Side-chain replacements in a nanobody against a bacterial YCII-related domain-containing protein

Target, the YCII-related domain-containing protein: MFIFVLTYQKPLSEVEKYLGMHRTYLDINYKEGYFIASGRQDPRTGGVILCRAATKELALEIMKADPFYINKVATYDIIEFLPTKYADGFDRFI

Starting nanobody, numbered sequentially along the chain: QVQLVESGGGLVQAGGSLRLSCAASGYTSGTTFEGWYRQAPGKERELVAGIFIRYDSTYYADSVKGRFTISRDNAKNTVYLQMNSLKPEDTAVYYCAAFRAGPDDEWYWGQGTQVTVSS

A model of the two together, with the target as the first chain:
Amino acid sequence: MFIFVLTYQKPLSEVEKYLGMHRTYLDINYKEGYFIASGRQDPRTGGVILCRAATKELALEIMKADPFYINKVATYDIIEFLPTKYADGFDRFI
Amino acid sequence: QVQLVESGGGLVQAGGSLRLSCAASGYTSGTTFEGWYRQAPGKERELVAGIFIRYDSTYYADSVKGRFTISRDNAKNTVYLQMNSLKPEDTAVYYCAAFRAGPDDEWYWGQGTQVTVSS
């Protein structure tokens, strides 16, 4: 399982120009079953995406398809972890 | 290496139409995004329309929604931008671009084609 941590590299005014494209990217990856949850950081310095993918190679392909990544609006840090303890109902995402 | 060649630019009256073409050669399966950017004098280059190849989805800047249409002919390896209801503010150099993800990410740019919309 993967955590994508996005850090904005441009002012928020520039980020907002790409938000519609980024939301489309998110919607597609939710529909495909790769994304579990996502949200804005507080303070608004970036975002976080919880992603499931069979391999790290697939997770990187998914990450590099983000308009924010492609247009250098944000950088990504990727954390891979194995969920060994989780809340009731979360097992459907494993 | 990918080479991109734009065509179809020119002078047109306001309310008119133009169709831009971007022929790609040397294409590889690694391309994930193709788009049209524009740059007016004294302004930054801006994304006008794009195709997310892996998702078969398109995107438009708010300023062109409903007027411009991006499409792709896979057999010809060509991306089109149909520009309808053109306005003087659409006057710019239009660039075709492609993004290839890999160990080293790569951007490919055309030379640009001038679009001038007269009032």

The structures and binding effects below were all computed rather than measured, and may be mistaken.

Trial 1. Y59H replaced a CDR2 tyrosine that lay against target Gly20 and Met21 and hydrogen-bonded to the Met21 backbone. The variant was predicted to bind more weakly than the reference, here the starting nanobody, and was dropped. It had no reliable placement on the target. Histidine is shorter and more polar, so it may have been unable to cover this stretch of helix as tyrosine did.

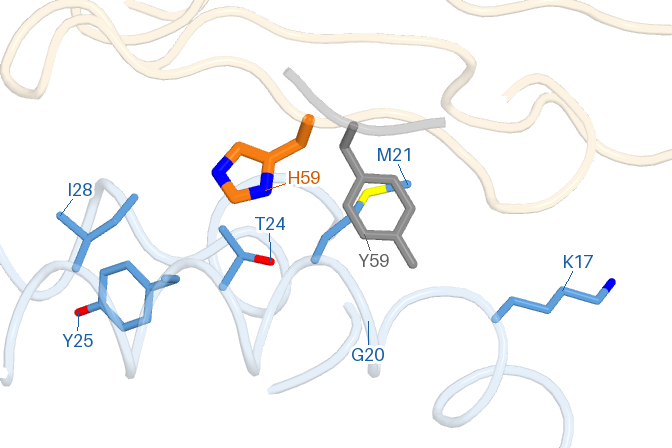
Y59H beside target Gly20 and Met21, with the old side chain in gray, the new one in orange and target residues in blue. Only one of the repeated predictions is pictured each time, with dashes for its possible hydrogen bonds; a bond that most other predictions lack is treated as absent in the text.

Trial 2. S57T added a methyl group to a CDR2 serine that only grazed target Ile28. Built from the reference, the variant was computed to be neither appreciably stronger nor weaker, and was not kept. Thr57 did pack against Ile28, but binder Tyr55 lost touch with target Ala65, so one small gain may have offset one small loss.

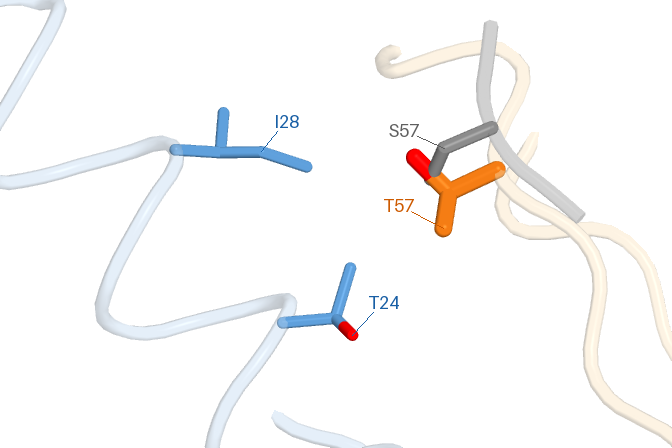
S57T with target Thr24 and Ile28.

Trial 3. F33V and Y55F came together. In CDR1, Phe33 had rested on target Ile70. In CDR2, Tyr55 had touched target Tyr25, Ile28, Asn29 and Ala65, with a hydrogen bond to Asn29. The variant's predicted binding far outperformed the reference, and it became the new reference. The pose shifted: Val33 touched target Ala65 as well as Ile70, and Phe55 lay against Ile28, Glu32 and Tyr34. Binder Thr32 and Phe52 gained target Ala65, binder Arg54 gained Leu58, and Phe52 left Pro67. Shedding bulk and a hydroxyl perhaps let the loops settle better, although neither replacement could be credited alone.

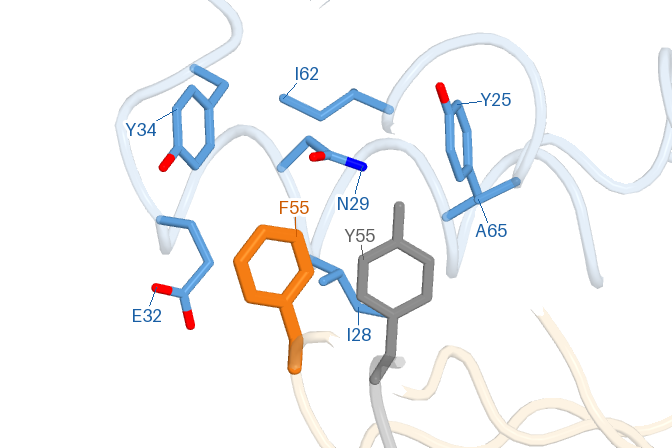
Y55F among target Tyr25, Ile28, Asn29, Glu32, Tyr34 and Ala65.

Trial 4. T32R and V33L enlarged two adjacent CDR1 residues. Both had touched target Ala65, and Val33 also met Ile70. Modelled binding after the pair was much weaker, and the reference stayed. No dependable bound structure emerged. Alanine's tiny side chain lets a partner come close to the helix, so longer side chains might have crowded this spot, though either replacement could have been responsible.

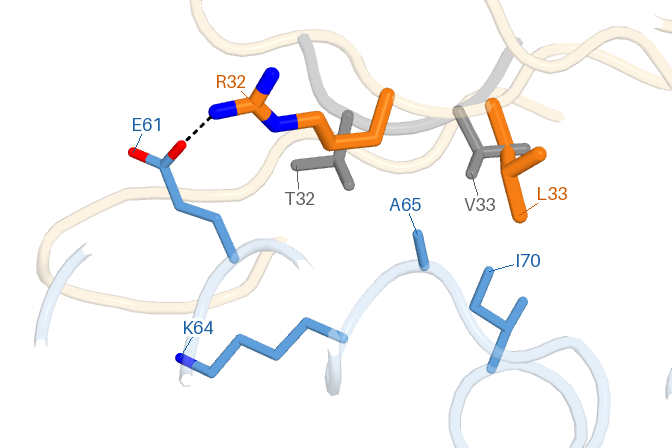
T32R and V33L near target Glu61, Lys64, Ala65 and Ile70.

Trial 5. F99S and G102N both fell in CDR3. Phe99 had packed against target Lys64, Tyr69 and Ile70, while the Gly102 backbone hydrogen-bonded to Lys64. The prediction flagged a large possible loss of affinity, so neither was kept. The complex could not be modelled with confidence. Serine would remove most of a nonpolar contact surface, and asparagine might disturb a backbone shape that glycine allowed.

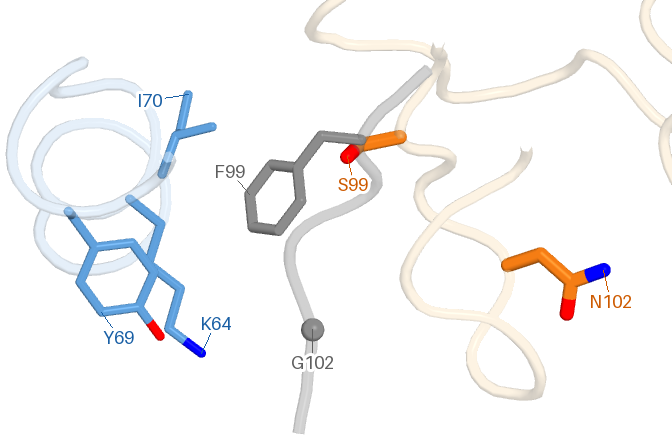
F99S and G102N, laid onto the earlier design's pose, with target Lys64, Tyr69 and Ile70.

Trial 6. F99N changed only the ring that sat against target Lys64, Tyr69 and Ile70. This variant was expected to bind far more weakly than the reference and was discarded. Its position on the target was again uncertain. With Gly102 intact, the loss could be assigned to position 99, where a small polar amide was probably a poor substitute for a ring on a largely nonpolar patch.

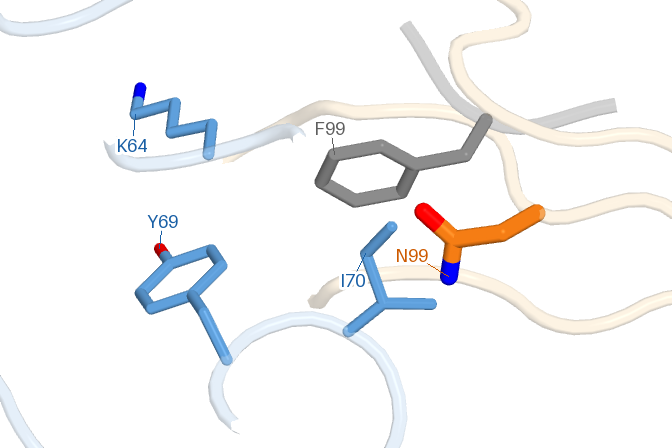
F99N facing target Lys64, Tyr69 and Ile70.

Trial 7. T32F put a ring where CDR1 threonine had touched target Ala65, and F99L removed the CDR3 ring from target Lys64, Tyr69 and Ile70. Made from the reference, this variant was by far the weaker predicted binder and was set aside. No trustworthy pose was found. Leucine preserved nonpolar character at 99, so either the ring's shape mattered there, or phenylalanine was too bulky at 32, or both.

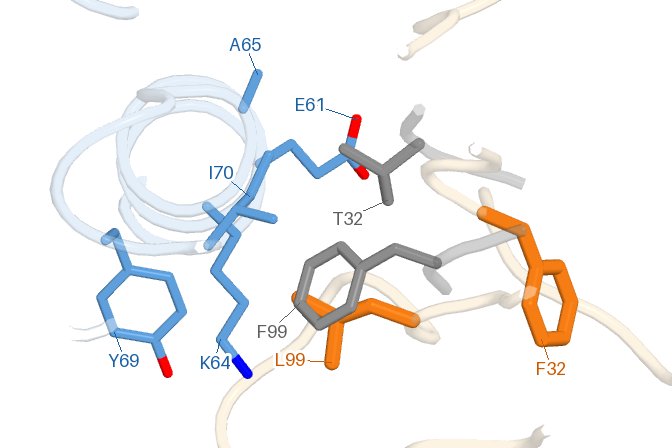
T32F and F99L with target Lys64, Ala65, Tyr69 and Ile70.

Trial 8. F52L and Y59E replaced two CDR2 aromatics. In the reference, Phe52 touched target Tyr25 and Ala65, and Tyr59 lay across Met21, Thr24 and Pro67. Computed binding fell far short of the reference, which was retained. The variant had no convincing docked arrangement. A charged glutamate on that mostly nonpolar surface was a plausible cause, but the leucine's share remained unknown.

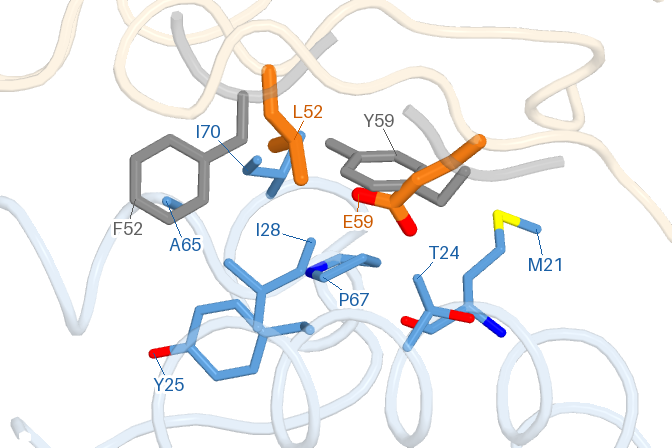
F52L and Y59E near target Met21, Thr24, Tyr25, Ala65 and Pro67.

Trial 9. S57V altered the CDR2 serine, by now packed on target Ile28. D105N neutralized a CDR3 aspartate that lay against target Lys64 and Tyr69, forming a salt bridge with the first and a hydrogen bond with the second. Predicted binding afterwards was much weaker, and both were dropped. The binding geometry was unresolved. Since similarly shaped threonine had been tolerated at 57, the lost charge seemed the likelier cause, although that tolerance was seen before the pose shifted.

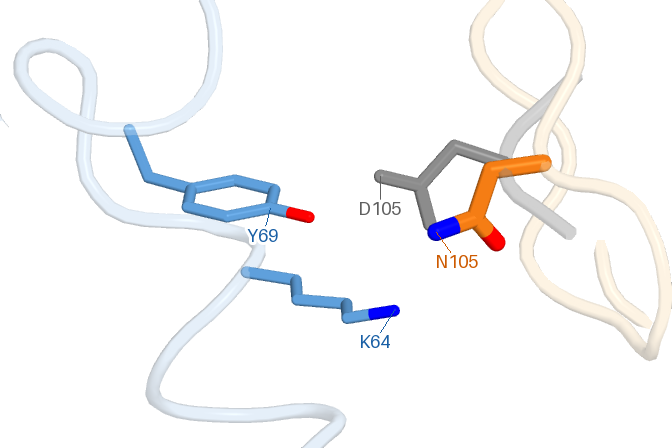
D105N, laid onto the earlier design's pose, with target Lys64 and Tyr69.

Trial 10. T32I replaced the CDR1 threonine on target Ala65, and T58A trimmed a CDR2 threonine that just brushed target Thr24. The modelling flagged a possible gain in affinity, and the pair went into the new reference. Ile32 reached target Glu61 and Lys64 as well as Ala65, whereas Ala58 only skimmed Thr24 and Ile28. Isoleucine keeps threonine's branching and adds carbon surface suited to the aliphatic stems of glutamate and lysine. That pointed toward position 32, but the two replacements were not tested apart.

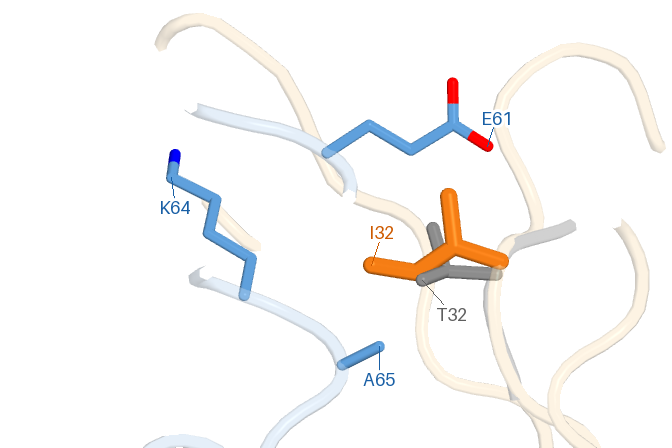
T32I against target Glu61, Lys64 and Ala65.

Trial 11. I32Y exchanged the isoleucine on target Glu61, Lys64 and Ala65 for an aromatic residue. The variant was predicted to bind less well than the reference, so isoleucine stayed. Tyr32 held no lasting contact with the target. Binder Arg54 lost its packing on target Leu58 and Glu61, binder Phe52 traded Ile62 for Tyr25 and Ile28, and the binder Pro103 backbone gained a hydrogen bond to Lys64. The ring apparently did not fit where isoleucine had, and the rearrangements failed to compensate.

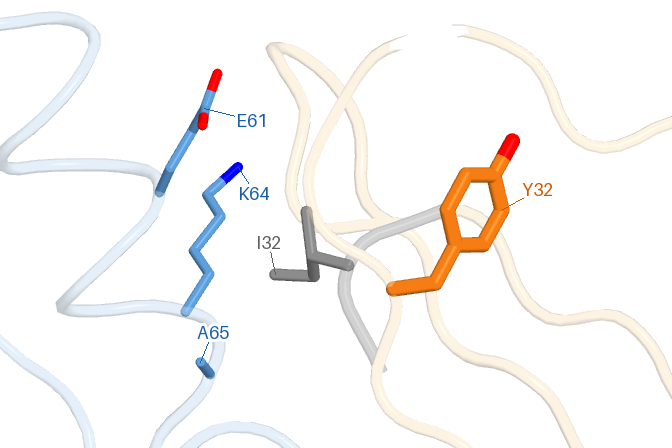
I32Y near target Glu61, Lys64 and Ala65.

Trial 12. F52I replaced the CDR2 ring that at this stage touched target Ile62 and Ala65. Derived from the reference, the variant was much the stronger binder in the model and took its place. Ile52 packed against target Ile28 and Ala65, while binder Phe99 lost contact with Lys64. A compact branched side chain may have fitted between the target helices better than a ring, though the contacts alone did not explain so large a gain. The earlier leucine here had come with Y59E, so it offered no fair comparison.

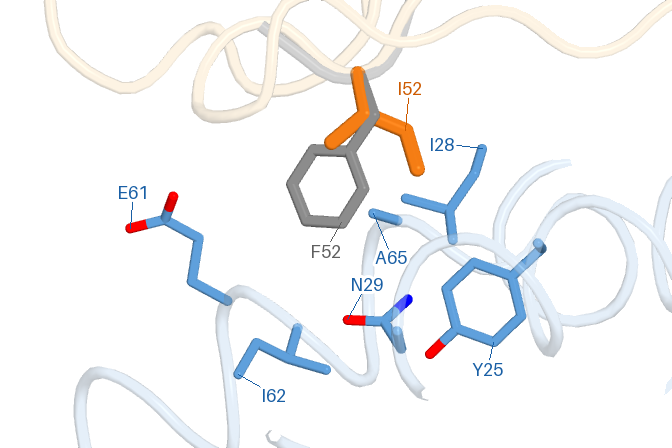
F52I among target Ile28, Ile62 and Ala65.

Trial 13. S57T and Y59K changed the CDR2 serine on target Ile28 and the tyrosine on target Met21, Thr24 and Pro67. The variant's modelled binding badly underperformed the reference, and it was rejected. It could not be placed reliably. S57T alone had been about neutral in the starting design, so suspicion fell on lysine, which put a flexible, charged chain where a flat ring had been.

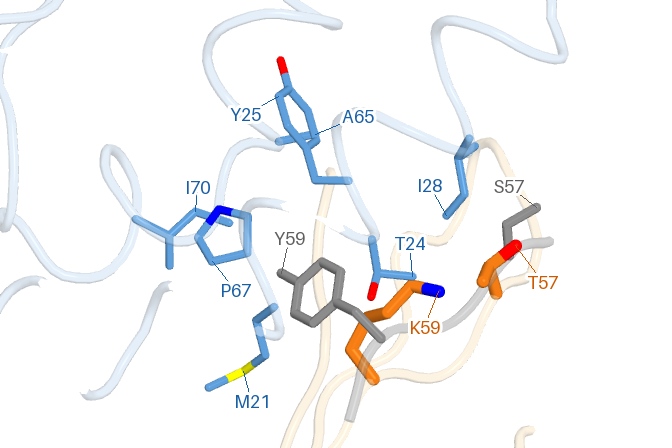
S57T and Y59K with target Met21, Thr24, Ile28 and Pro67.

Trial 14. S57N and Y59R replaced the same two residues, the serine against target Ile28 and the tyrosine over Met21, Thr24 and Pro67. Binding after this pair was computed to be much weaker, leaving the reference unchanged. Once more there was no credible pose. Every charged residue tried at 59, of either sign, had accompanied a large loss, suggesting that this patch disfavored charge, although each came with a second replacement.

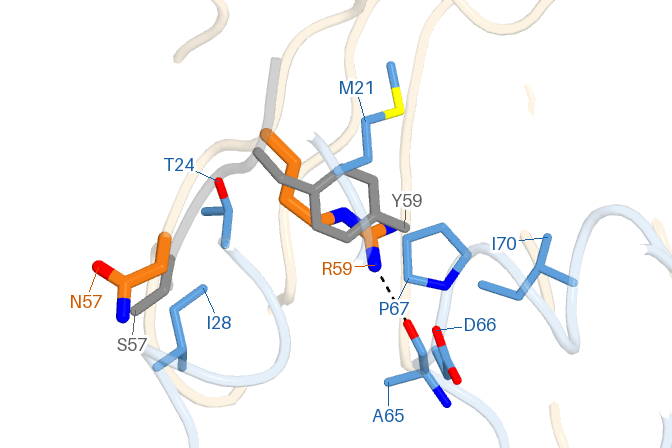
S57N and Y59R with target Met21, Thr24, Ile28 and Pro67.

Trial 15. V33I lengthened the CDR1 valine on target Ala65 and Ile70. R54Q replaced a CDR2 arginine that packed on target Leu58 and Glu61 and formed a salt bridge with Glu61. The prediction flagged a possible steep drop in affinity, and neither was carried forward. Ile33 kept valine's partners, but Gln54 made no steady contact, and binder Ile32 came away from target Glu61, Lys64 and Ala65. Binder Thr31 gained a hydrogen bond to Glu61, and binder Phe99 and Pro103 picked up Lys64, evidently without making up the difference. Losing the salt bridge was a likely cause, though the larger Ile33 could also have displaced its neighbor.

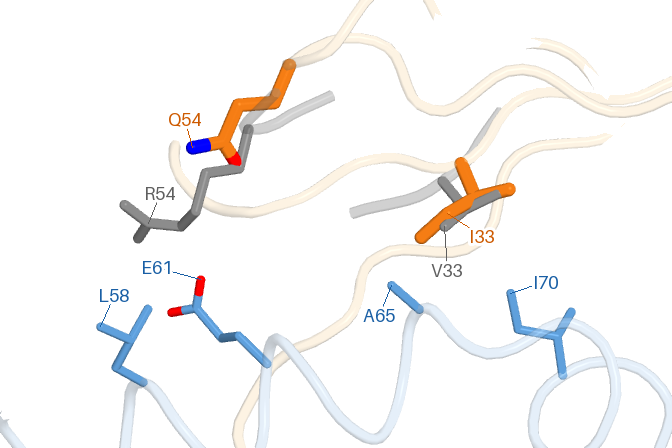
V33I and R54Q near target Leu58, Glu61, Ala65 and Ile70.

Trial 16. R54H and Y59V shortened two CDR2 residues, the arginine on target Leu58 and Glu61 and the tyrosine on Met21, Thr24 and Pro67. The variant was expected to bind more weakly than the reference and was not adopted. His54 touched and hydrogen-bonded to Glu61, but lacked the salt bridge and the Leu58 contact. Val59 kept Met21 and Thr24 but missed Pro67. Binder Phe55 gained target Asn29, while binder Leu47 lost Tyr18 and Ile52 lost Ile28. Both shorter side chains seemed to do only part of the old job.

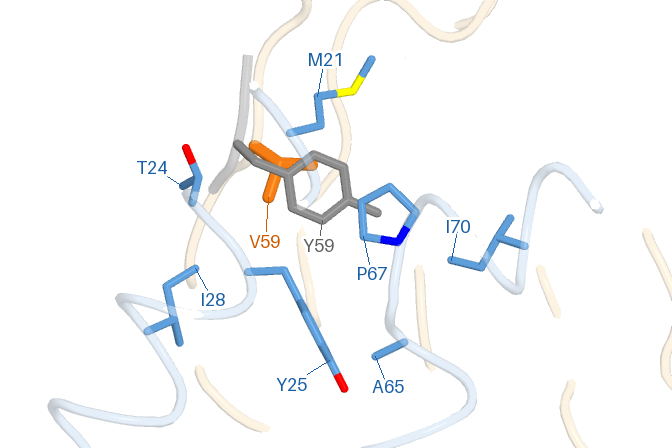
Y59V beside target Met21, Thr24 and Pro67.

The best design overall came from trial 12 and carried T32I, F33V, F52I, Y55F and T58A. Its interface was modelled with confidence, and its predicted binding was far stronger than that of the starting nanobody.

Final nanobody: QVQLVESGGGLVQAGGSLRLSCAASGYTSGTIVEGWYRQAPGKERELVAGIIIRFDSAYYADSVKGRFTISRDNAKNTVYLQMNSLKPEDTAVYYCAAFRAGPDDEWYWGQGTQVTVSS

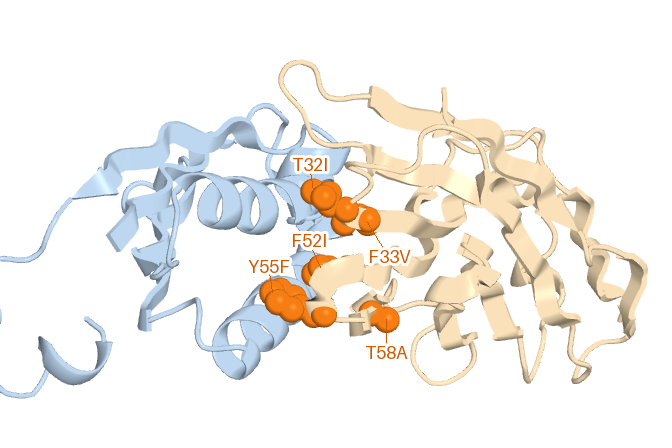
The whole final complex, with the target in pale blue, the binder in pale orange and side chains that differ from the start as orange spheres.

For this target, the predictions favored compact, branched nonpolar residues around target Ala65, supplied by binder Ile32, Val33 and Ile52. Aromatic rings were favored farther out: binder Phe55 on target Ile28, Glu32 and Tyr34, binder Tyr59 on Met21, Thr24 and Pro67, and binder Phe99 on Tyr69 and Ile70. The preferred designs also kept two salt bridges, binder Arg54 to target Glu61 and binder Asp105 to target Lys64, along with the backbone hydrogen bond from binder Gly102 to Lys64. Binder Tyr37, Leu47, Ala101 and Trp107 made further contacts but were never varied, nor was Glu44, which sat near the like-charged target Glu14.

The predictions argued against tyrosine at binder position 32, a small polar residue at 99 and histidine at 59. On the weaker evidence of paired replacements, they also disfavored other bulky residues at 32, anything larger than valine at 33, a charge at 59, and giving up either salt bridge.